Nanobody mutations at an acidic helix of a DUF2470 protein

An aspartate sits in the middle of this site, on a helix crowded with acidic side chains, and the starting nanobody meets it with its framework and all its CDRs. The target is a DUF2470 domain-containing protein from a Gammaproteobacteria bacterium.

Target sequence: MKKLSEDDKDGIIEHMNSDHPDAVLLYLRHYAKLPLSESGVIVDVEENEIKVKATIRNKNSGELKNAMVVIPLIRRVETIKEAEHVMVEMFLAAKKALEV

Starting nanobody: EVQLVESGGGLVQAGGSLGLSCSASGLISSSSVGGWYRQAPGKQREFVARIVLGDITRYADTVKGRFTISRDNAKNTVYLQMNSLKPEDTAVYYCSSVQPGGYQYWGQGTLVTVSS

Predicted starting complex, target first:
Amino acid sequence: MKKLSEDDKDGIIEHMNSDHPDAVLLYLRHYAKLPLSESGVIVDVEENEIKVKATIRNKNSGELKNAMVVIPLIRRVETIKEAEHVMVEMFLAAKKALEV
Amino acid sequence: EVQLVESGGGLVQAGGSLGLSCSASGLISSSSVGGWYRQAPGKQREFVARIVLGDITRYADTVKGRFTISRDNAKNTVYLQMNSLKPEDTAVYYCSSVQPGGYQYWGQGTLVTVSS
């Protein structure tokens, strides 16, 4: 069974956190149902999910807290190219769903 | 271009501790992904630890709780503190860095030998 190498995961993580923090935020808000998320950092990528350290505002207190959030990918990915396509697809779907 | 140089490897008894350093010859972006990998004789190189934006860390299950990755961006250096070492930790340890633009750099490796 094909798997992302740890080298591939490192590259995906760097690219998304550096160039696409907006996408990571939308993944939290839409797929993880965390509308009060203020930011997120991808810390791990697997073939069927990503793990994000999210900064989330408490609705009542206004206090920020961090949480580790697992976001399922809409499809299994086995290569960097597949991961790029899936993450773009998820971003566009989240943008449409959240009307942004 | 970035060159990575590991140091701190050596011979240590089981149960002991050893700290590894990885110095970079160029500026390291704060958004870079730093990592440590290891390769034991006759085995494939395996993931040990990574440190990402915001100094958030991730570890292989086999080292979790015993190893700590950290970095000092002002010194362009990534560290691996290894505690409670076991003979199974014997390997050549490589540091890596993924910089903006997707370039991945590797060090030459430093040998860690843990005697039983």

Numbering runs sequentially along each chain, without an antibody scheme. The aspartate is the target's D10, with E6, D7, I13 and E14 nearby on the helix, and V41, V43 and D44 on a neighbouring strand. Every structure and binding outcome here is computed, and none has been measured.

1. Were the binder to take on V52L and V98I together, the predicted result would be a large loss of binding. Its V52, in CDR2, lies against the target's I13 and V43, while V98, in CDR3, rests on the target's D10 and E14. The variant cannot be placed reliably on the target. Each mutation adds only one carbon, which suggests a tight fit, but this pair does not tell us which is responsible. The starting design stays.

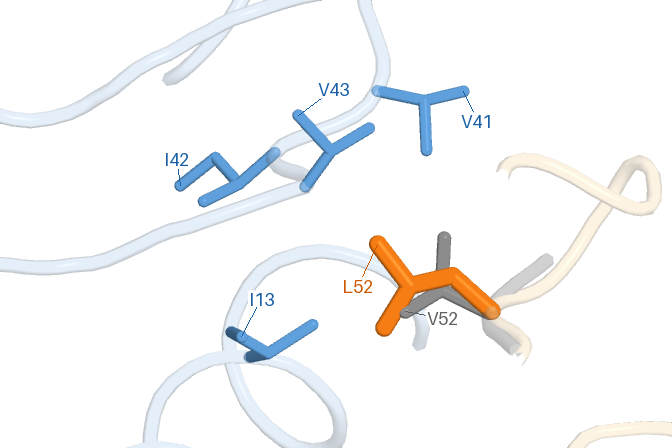
V52L near the target's I13, V41, I42 and V43, with the variant laid onto the earlier design's pose; in the close-ups the old side chain is gray, the new one orange and the target's residues blue. In every panel, a dashed line is a polar contact in that particular model; the text counts only contacts that most of the models share.

2. The predicted effect of L53S on binding is negative. The binder's L53, in CDR2, covers the target's V41, and with serine there the model finds no convincing pose. A short polar side chain is probably a poor partner for that hydrophobic spot on the strand, so leucine is retained.

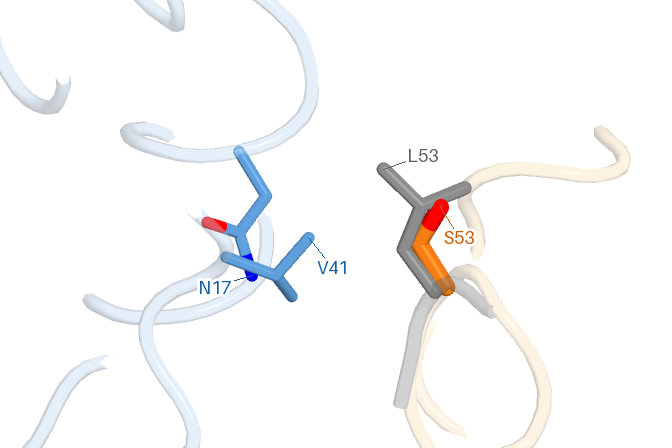
L53S beside the target's N17 and V41.

3. With V33I, computed binding comes out weaker than for the best design so far. The binder's V33, in CDR1, nestles among the target's D10, I13 and E14, right against the helix. The isoleucine variant has no dependable pose, so I can only infer that there is little room for the extra carbon. Valine stays.

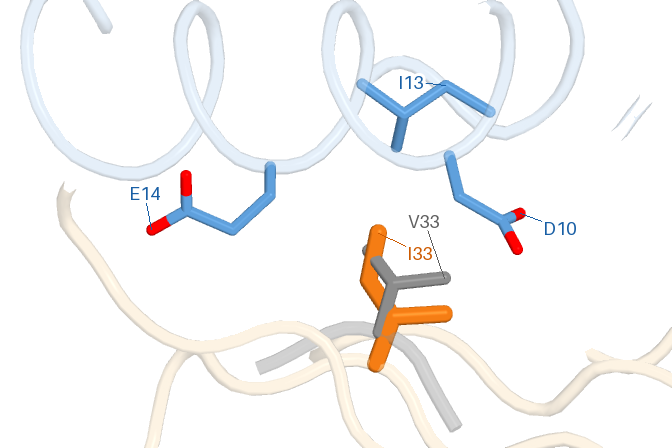
V33I among the target's D10, I13 and E14.

4. For the S32Y variant, binding to the target probably deteriorates, by the model's account. The binder's S32, in CDR1, only grazes the target's E14, and the tyrosine variant settles into no clear position. So faint an original contact explains little, though the ring may crowd the helix or disturb the loop. The mutation is dropped.

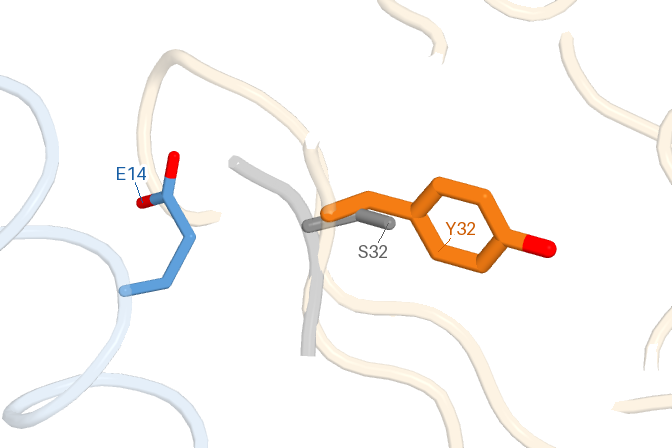
S32Y next to the target's E14.

5. Were the binder to take on R58P, we would expect a loss of binding. Its R58, at the end of CDR2, leans on the target's D44 and forms a salt bridge with it, despite the like charge of the target's K51 nearby. The proline variant's placement is uncertain. Proline removes the positive charge and constrains the backbone, and either could matter. The starting design is still the best so far.

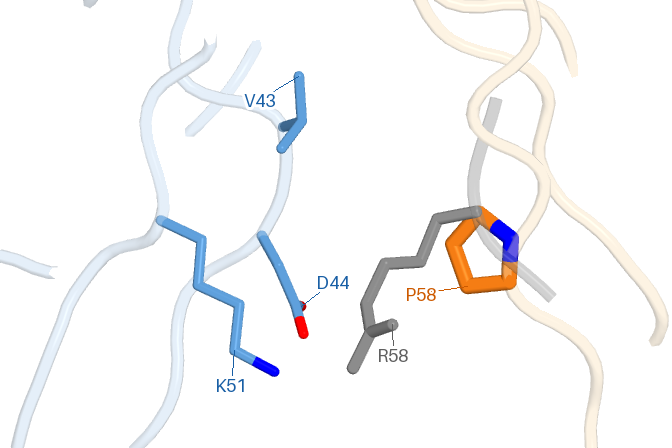
R58P near the target's V43, D44 and K51.

6. The computed effect of R58K and Q104R together is positive. The binder's K58 keeps the bridge to the target's D44 and adds bridges to E6 and E46, and its like-charged neighbour on the target is now K9 instead of K51. In CDR3, Q104 only brushed the target's D7 and D10, whereas R104 lies along both, hydrogen bonds to the D7 backbone and pairs its charge with D10. Elsewhere, the binder's Y37 comes against the target's D7, and its I56 leaves V41. The binder's R50 gives up the target's I13 and D44 but gains a hydrogen bond to the E6 backbone. Better charge pairing with an acidic surface is the likely explanation, though neither mutation can be credited alone. Both are carried forward.

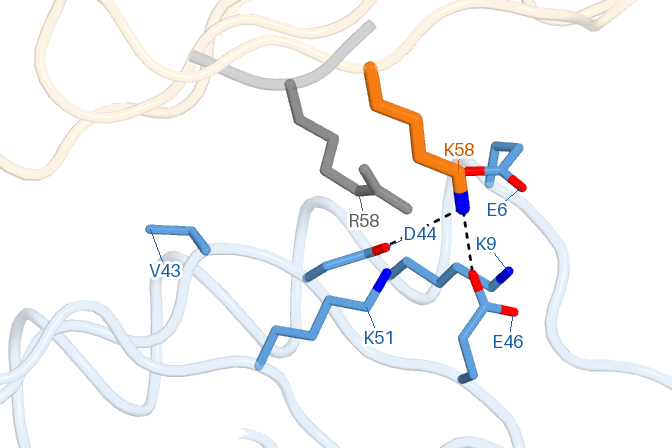
R58K among the target's E6, K9, V43, D44, E46 and K51.

7. With V52I, predicted binding is weaker than for the best design so far. The binder's I52 touches the target's I13 and V43 just as valine does, so the contacts do not explain the loss. The larger side chain finds no new partner, and valine is kept.

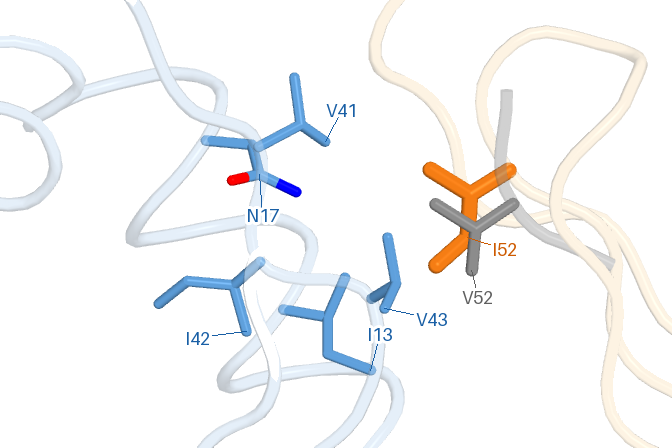
V52I with the target's I13, N17, V41, I42 and V43.

8. For the V98L variant, modelled binding probably worsens. Leucine in this CDR3 position still rests on the target's D10 and E14, and the binder's R50 even regains the target's I13. No contact is lost to account for the result, but a longer side chain may sit less comfortably this close to the helix. V98 remains.

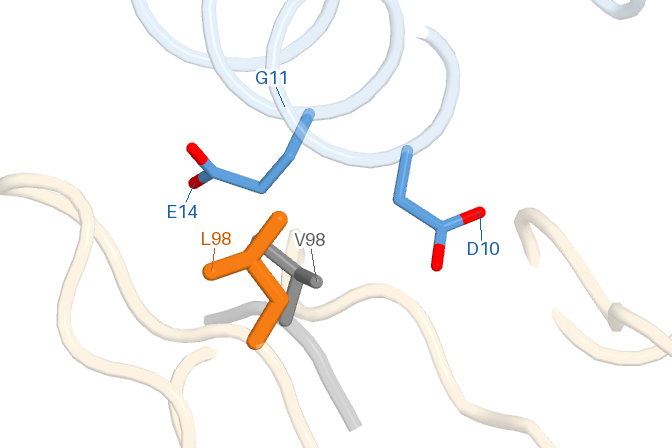
V98L against the target's D10, G11 and E14.

9. Were the binder to take on S31F, the predicted result would be an improvement in binding. Its S31, in CDR1, meets only the target's S18, while phenylalanine spreads across both N17 and S18. The binder's R50 also returns to the target's I13. A broad ring plausibly covers this uncharged stretch of helix better than serine can. F31 joins the best design so far.

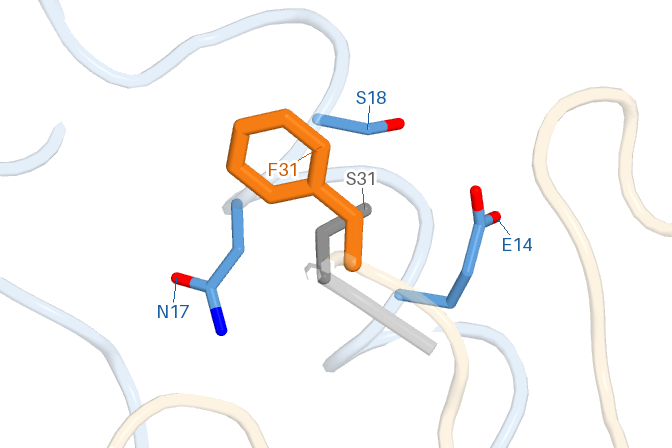
S31F beside the target's E14, N17 and S18.

10. The predicted effect of R50K is strongly negative. The binder's R50, in CDR2, forms salt bridges with the target's E6 and D10, hydrogen bonds to the E6 backbone and lies against I13. With lysine, no trustworthy pose emerges. Since the charge is preserved, what is missing is probably arginine's reach and its flat guanidinium group, which can engage several acceptors at once. Arginine stays.

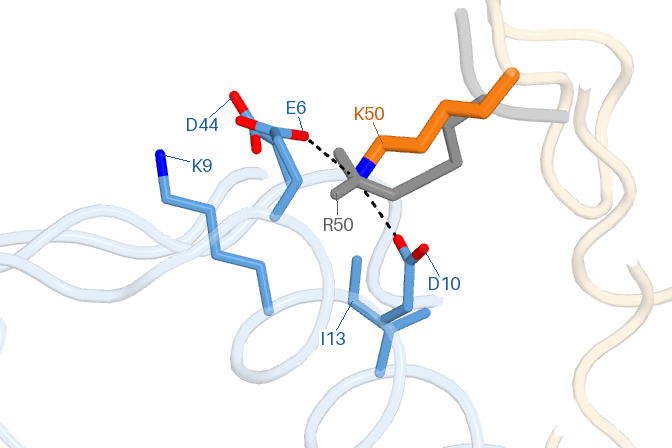
R50K among the target's E6, K9, D10, I13 and D44.

11. With R50S, computed binding comes out far weaker than for the best design so far. Again the model cannot place the binder with confidence. Serine has neither the charge to pair with the target's E6 and D10 nor the length to reach I13. Taken with the lysine result, this points to a need for arginine itself, and R50 is kept.

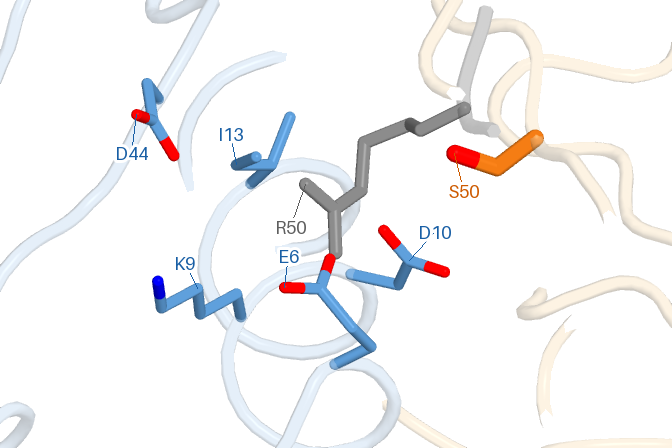
R50S with the target's E6, K9, D10, I13 and D44.

12. For the F31Q variant, the prediction is that binding probably declines. The binder's F31 lies firmly across the target's N17 and S18, whereas glutamine only skims those residues and E14. A flexible polar side chain might seem a natural match for this polar patch, but both glutamine and serine fare worse than the ring, which suggests that surface coverage counts for more. F31 stays.

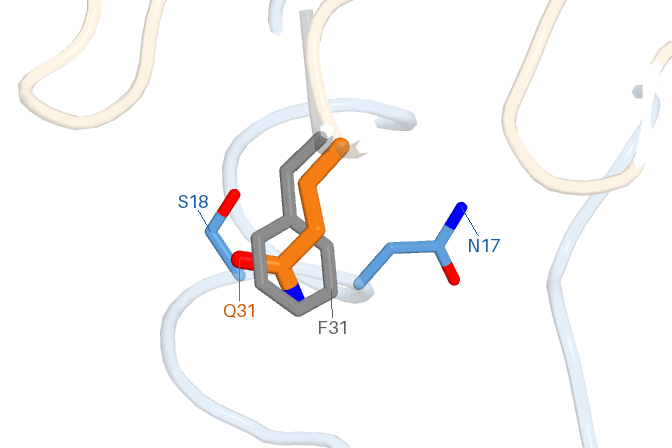
F31Q next to the target's N17 and S18.

13. Were the binder to take on V98I alone, we would expect a large loss of binding. In the best design so far, its V98 rests on the target's E14, and isoleucine touches D10 as well. The added contact does not explain the loss, but as with leucine, extra bulk against the helix may be the trouble. This mutation could also account for the first variant's result, although that does not clear V52L. Valine is retained.

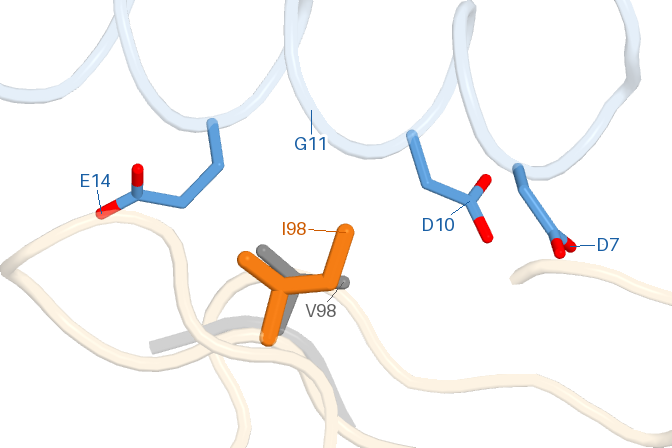
V98I near the target's D7, D10, G11 and E14.

14. The modelled effect of V98E is strongly negative. The contact between the binder's V98 and the target's E14 gives way to a complex with no reliable pose. Glutamate is longer than valine and would bring a negative charge close to the target's D10 and E14, so repulsion probably compounds the problem of size. V98 stays again.

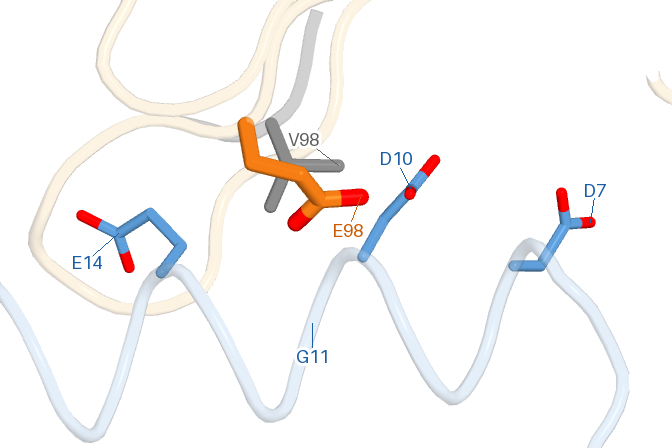
V98E near the target's D7, D10, G11 and E14.

15. With P100G, predicted binding comes out stronger than for the best design so far. The binder's P100, in CDR3, simply rests against the target's E14. After the mutation, the backbones of both G100 and its neighbour G101 hydrogen bond to that glutamate. Proline has no amide hydrogen to donate, so glycine supplies one and probably also lets the loop turn toward the carboxylate. Meanwhile the binder's F31 shifts from the target's S18 to V41, and its V98 regains D10. G100 is carried forward.

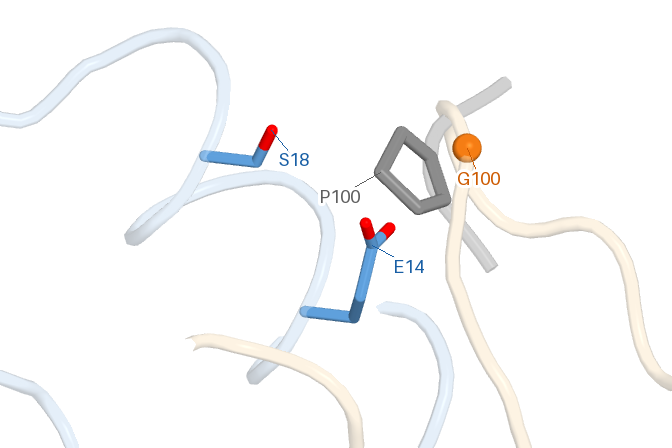
P100G beside the target's E14 and S18.

16. For the L53I variant, computed binding probably persists unchanged. Isoleucine covers the target's V41 as leucine does, while the binder's F31 slips from V41 back to S18. Set beside the serine result, this suggests that the position needs a hydrophobic side chain but is relaxed about its branching. With no clear gain, L53 stays.

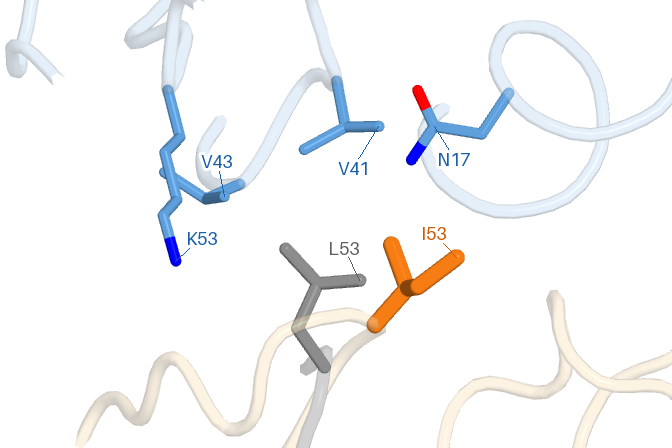
L53I with the target's N17, V41, V43 and K53.

17. Were the binder to take on G34M and V52I together, the predicted result would be essentially no change in binding. Its position 34, in CDR1, makes no consistent target contact as either glycine or methionine, and I52 keeps valine's partners on the target, I13 and V43. The binder's R50 trades its hydrogen bond to the target's E6 backbone for a bridge to D44, and its Q99 comes against E14. V52I alone was unfavorable earlier, so methionine may compensate, but the rest of the binder has also changed since then. Neither mutation is adopted.

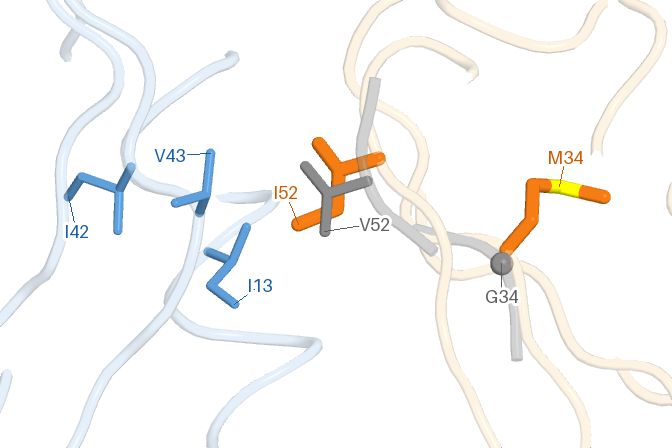
V52I and G34M, with the target's I13, I42 and V43.

18. The predicted effect of G54F and R104Q together is strongly negative. In CDR2, the binder's G54 has no stable contact, while F54 reaches the target's V41 and K53. In CDR3, glutamine still touches the target's D7 and hydrogen bonds to D10, but R104's salt bridges to both are gone, as is its bond to the D7 backbone. The binder's F31 also loses the target's N17 and V41, and its Y37 moves its packing from D7 to E6. I suspect the lost charge, though this variant alone cannot separate the mutations. Both are dropped.

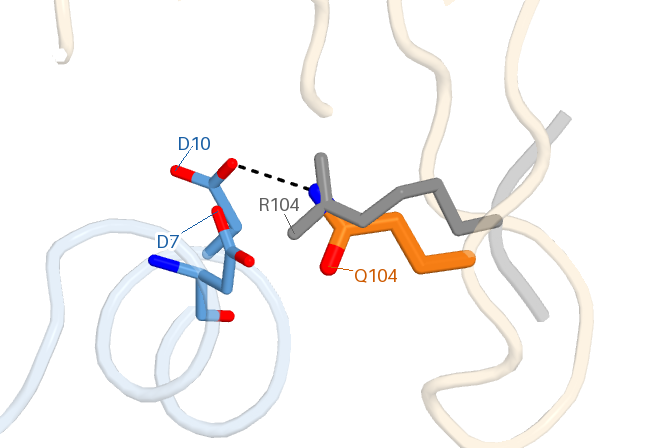
R104Q beside the target's D7 and D10.

19. With G54F alone, computed binding is about equal to that of the best design so far. The ring again lies on the target's V41 and K53, while the binder's F31 moves from V41 to S18, so the new contact may largely replace an existing one. Because G54F is tolerated by itself, the preceding loss points to R104Q and supports a positive charge facing the target's D7 and D10. G54 is kept.

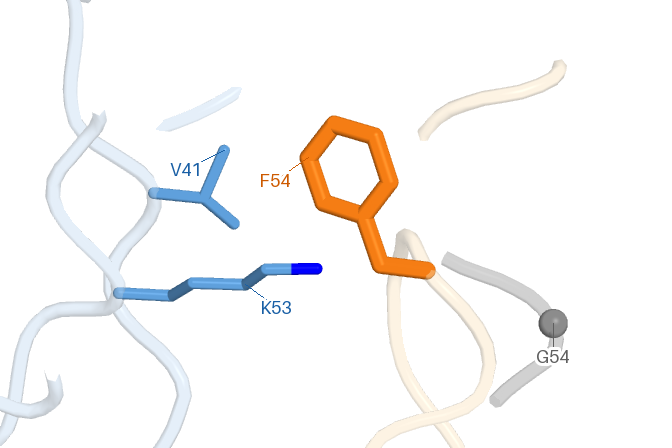
G54F near the target's V41 and K53, with the old binder laid onto the new pose.

The best design overall is variant 15, which carries S31F, R58K, P100G and Q104R. It is predicted to bind far better than the starting nanobody, with moderate confidence in the modelled interface.

Final nanobody: EVQLVESGGGLVQAGGSLGLSCSASGLISSFSVGGWYRQAPGKQREFVARIVLGDITKYADTVKGRFTISRDNAKNTVYLQMNSLKPEDTAVYYCSSVQGGGYRYWGQGTLVTVSS

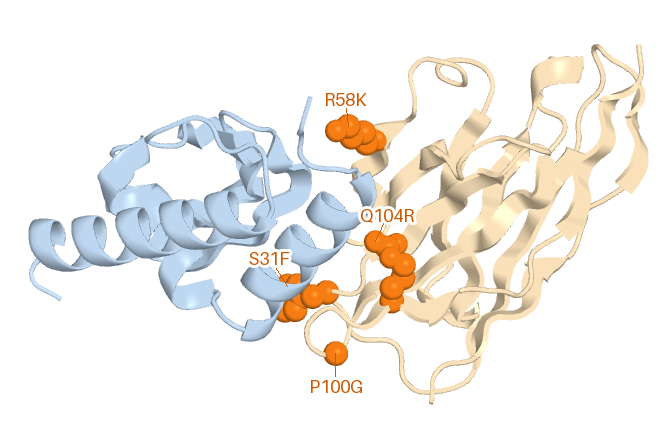
The whole final complex, with the target pale blue, the binder pale orange and the side chains that differ from the start shown as orange spheres.

The predictions favor a binder that meets this target's acids with well-placed positive charges. They call for arginine at binder position 50, facing the target's E6 and D10, and at 104, facing D7 and D10. Lysine at 58 reaches the target's E6, D44 and E46, though its own contribution is never isolated. The target's E14 is well served by backbone hydrogen bonds from the binder's glycines at 100 to 102. In the framework, the unvaried Y37, R45 and F47 complete the contacts around the target's E6, D7 and D10.

Around these charges, the predictions favor valine at binder positions 33 and 98 against the helix, and valine is sufficient at 52 against the target's I13 and V43. They also favor leucine or isoleucine at 53 over the target's V41, and phenylalanine at 31 by the target's N17. The changes to avoid in the binder are replacing either key arginine, even with lysine at 50, adding bulk at 32, 33 or 98, putting an acid at 98 or a proline at 58 or 100, and using serine or glutamine at 31 or serine at 53.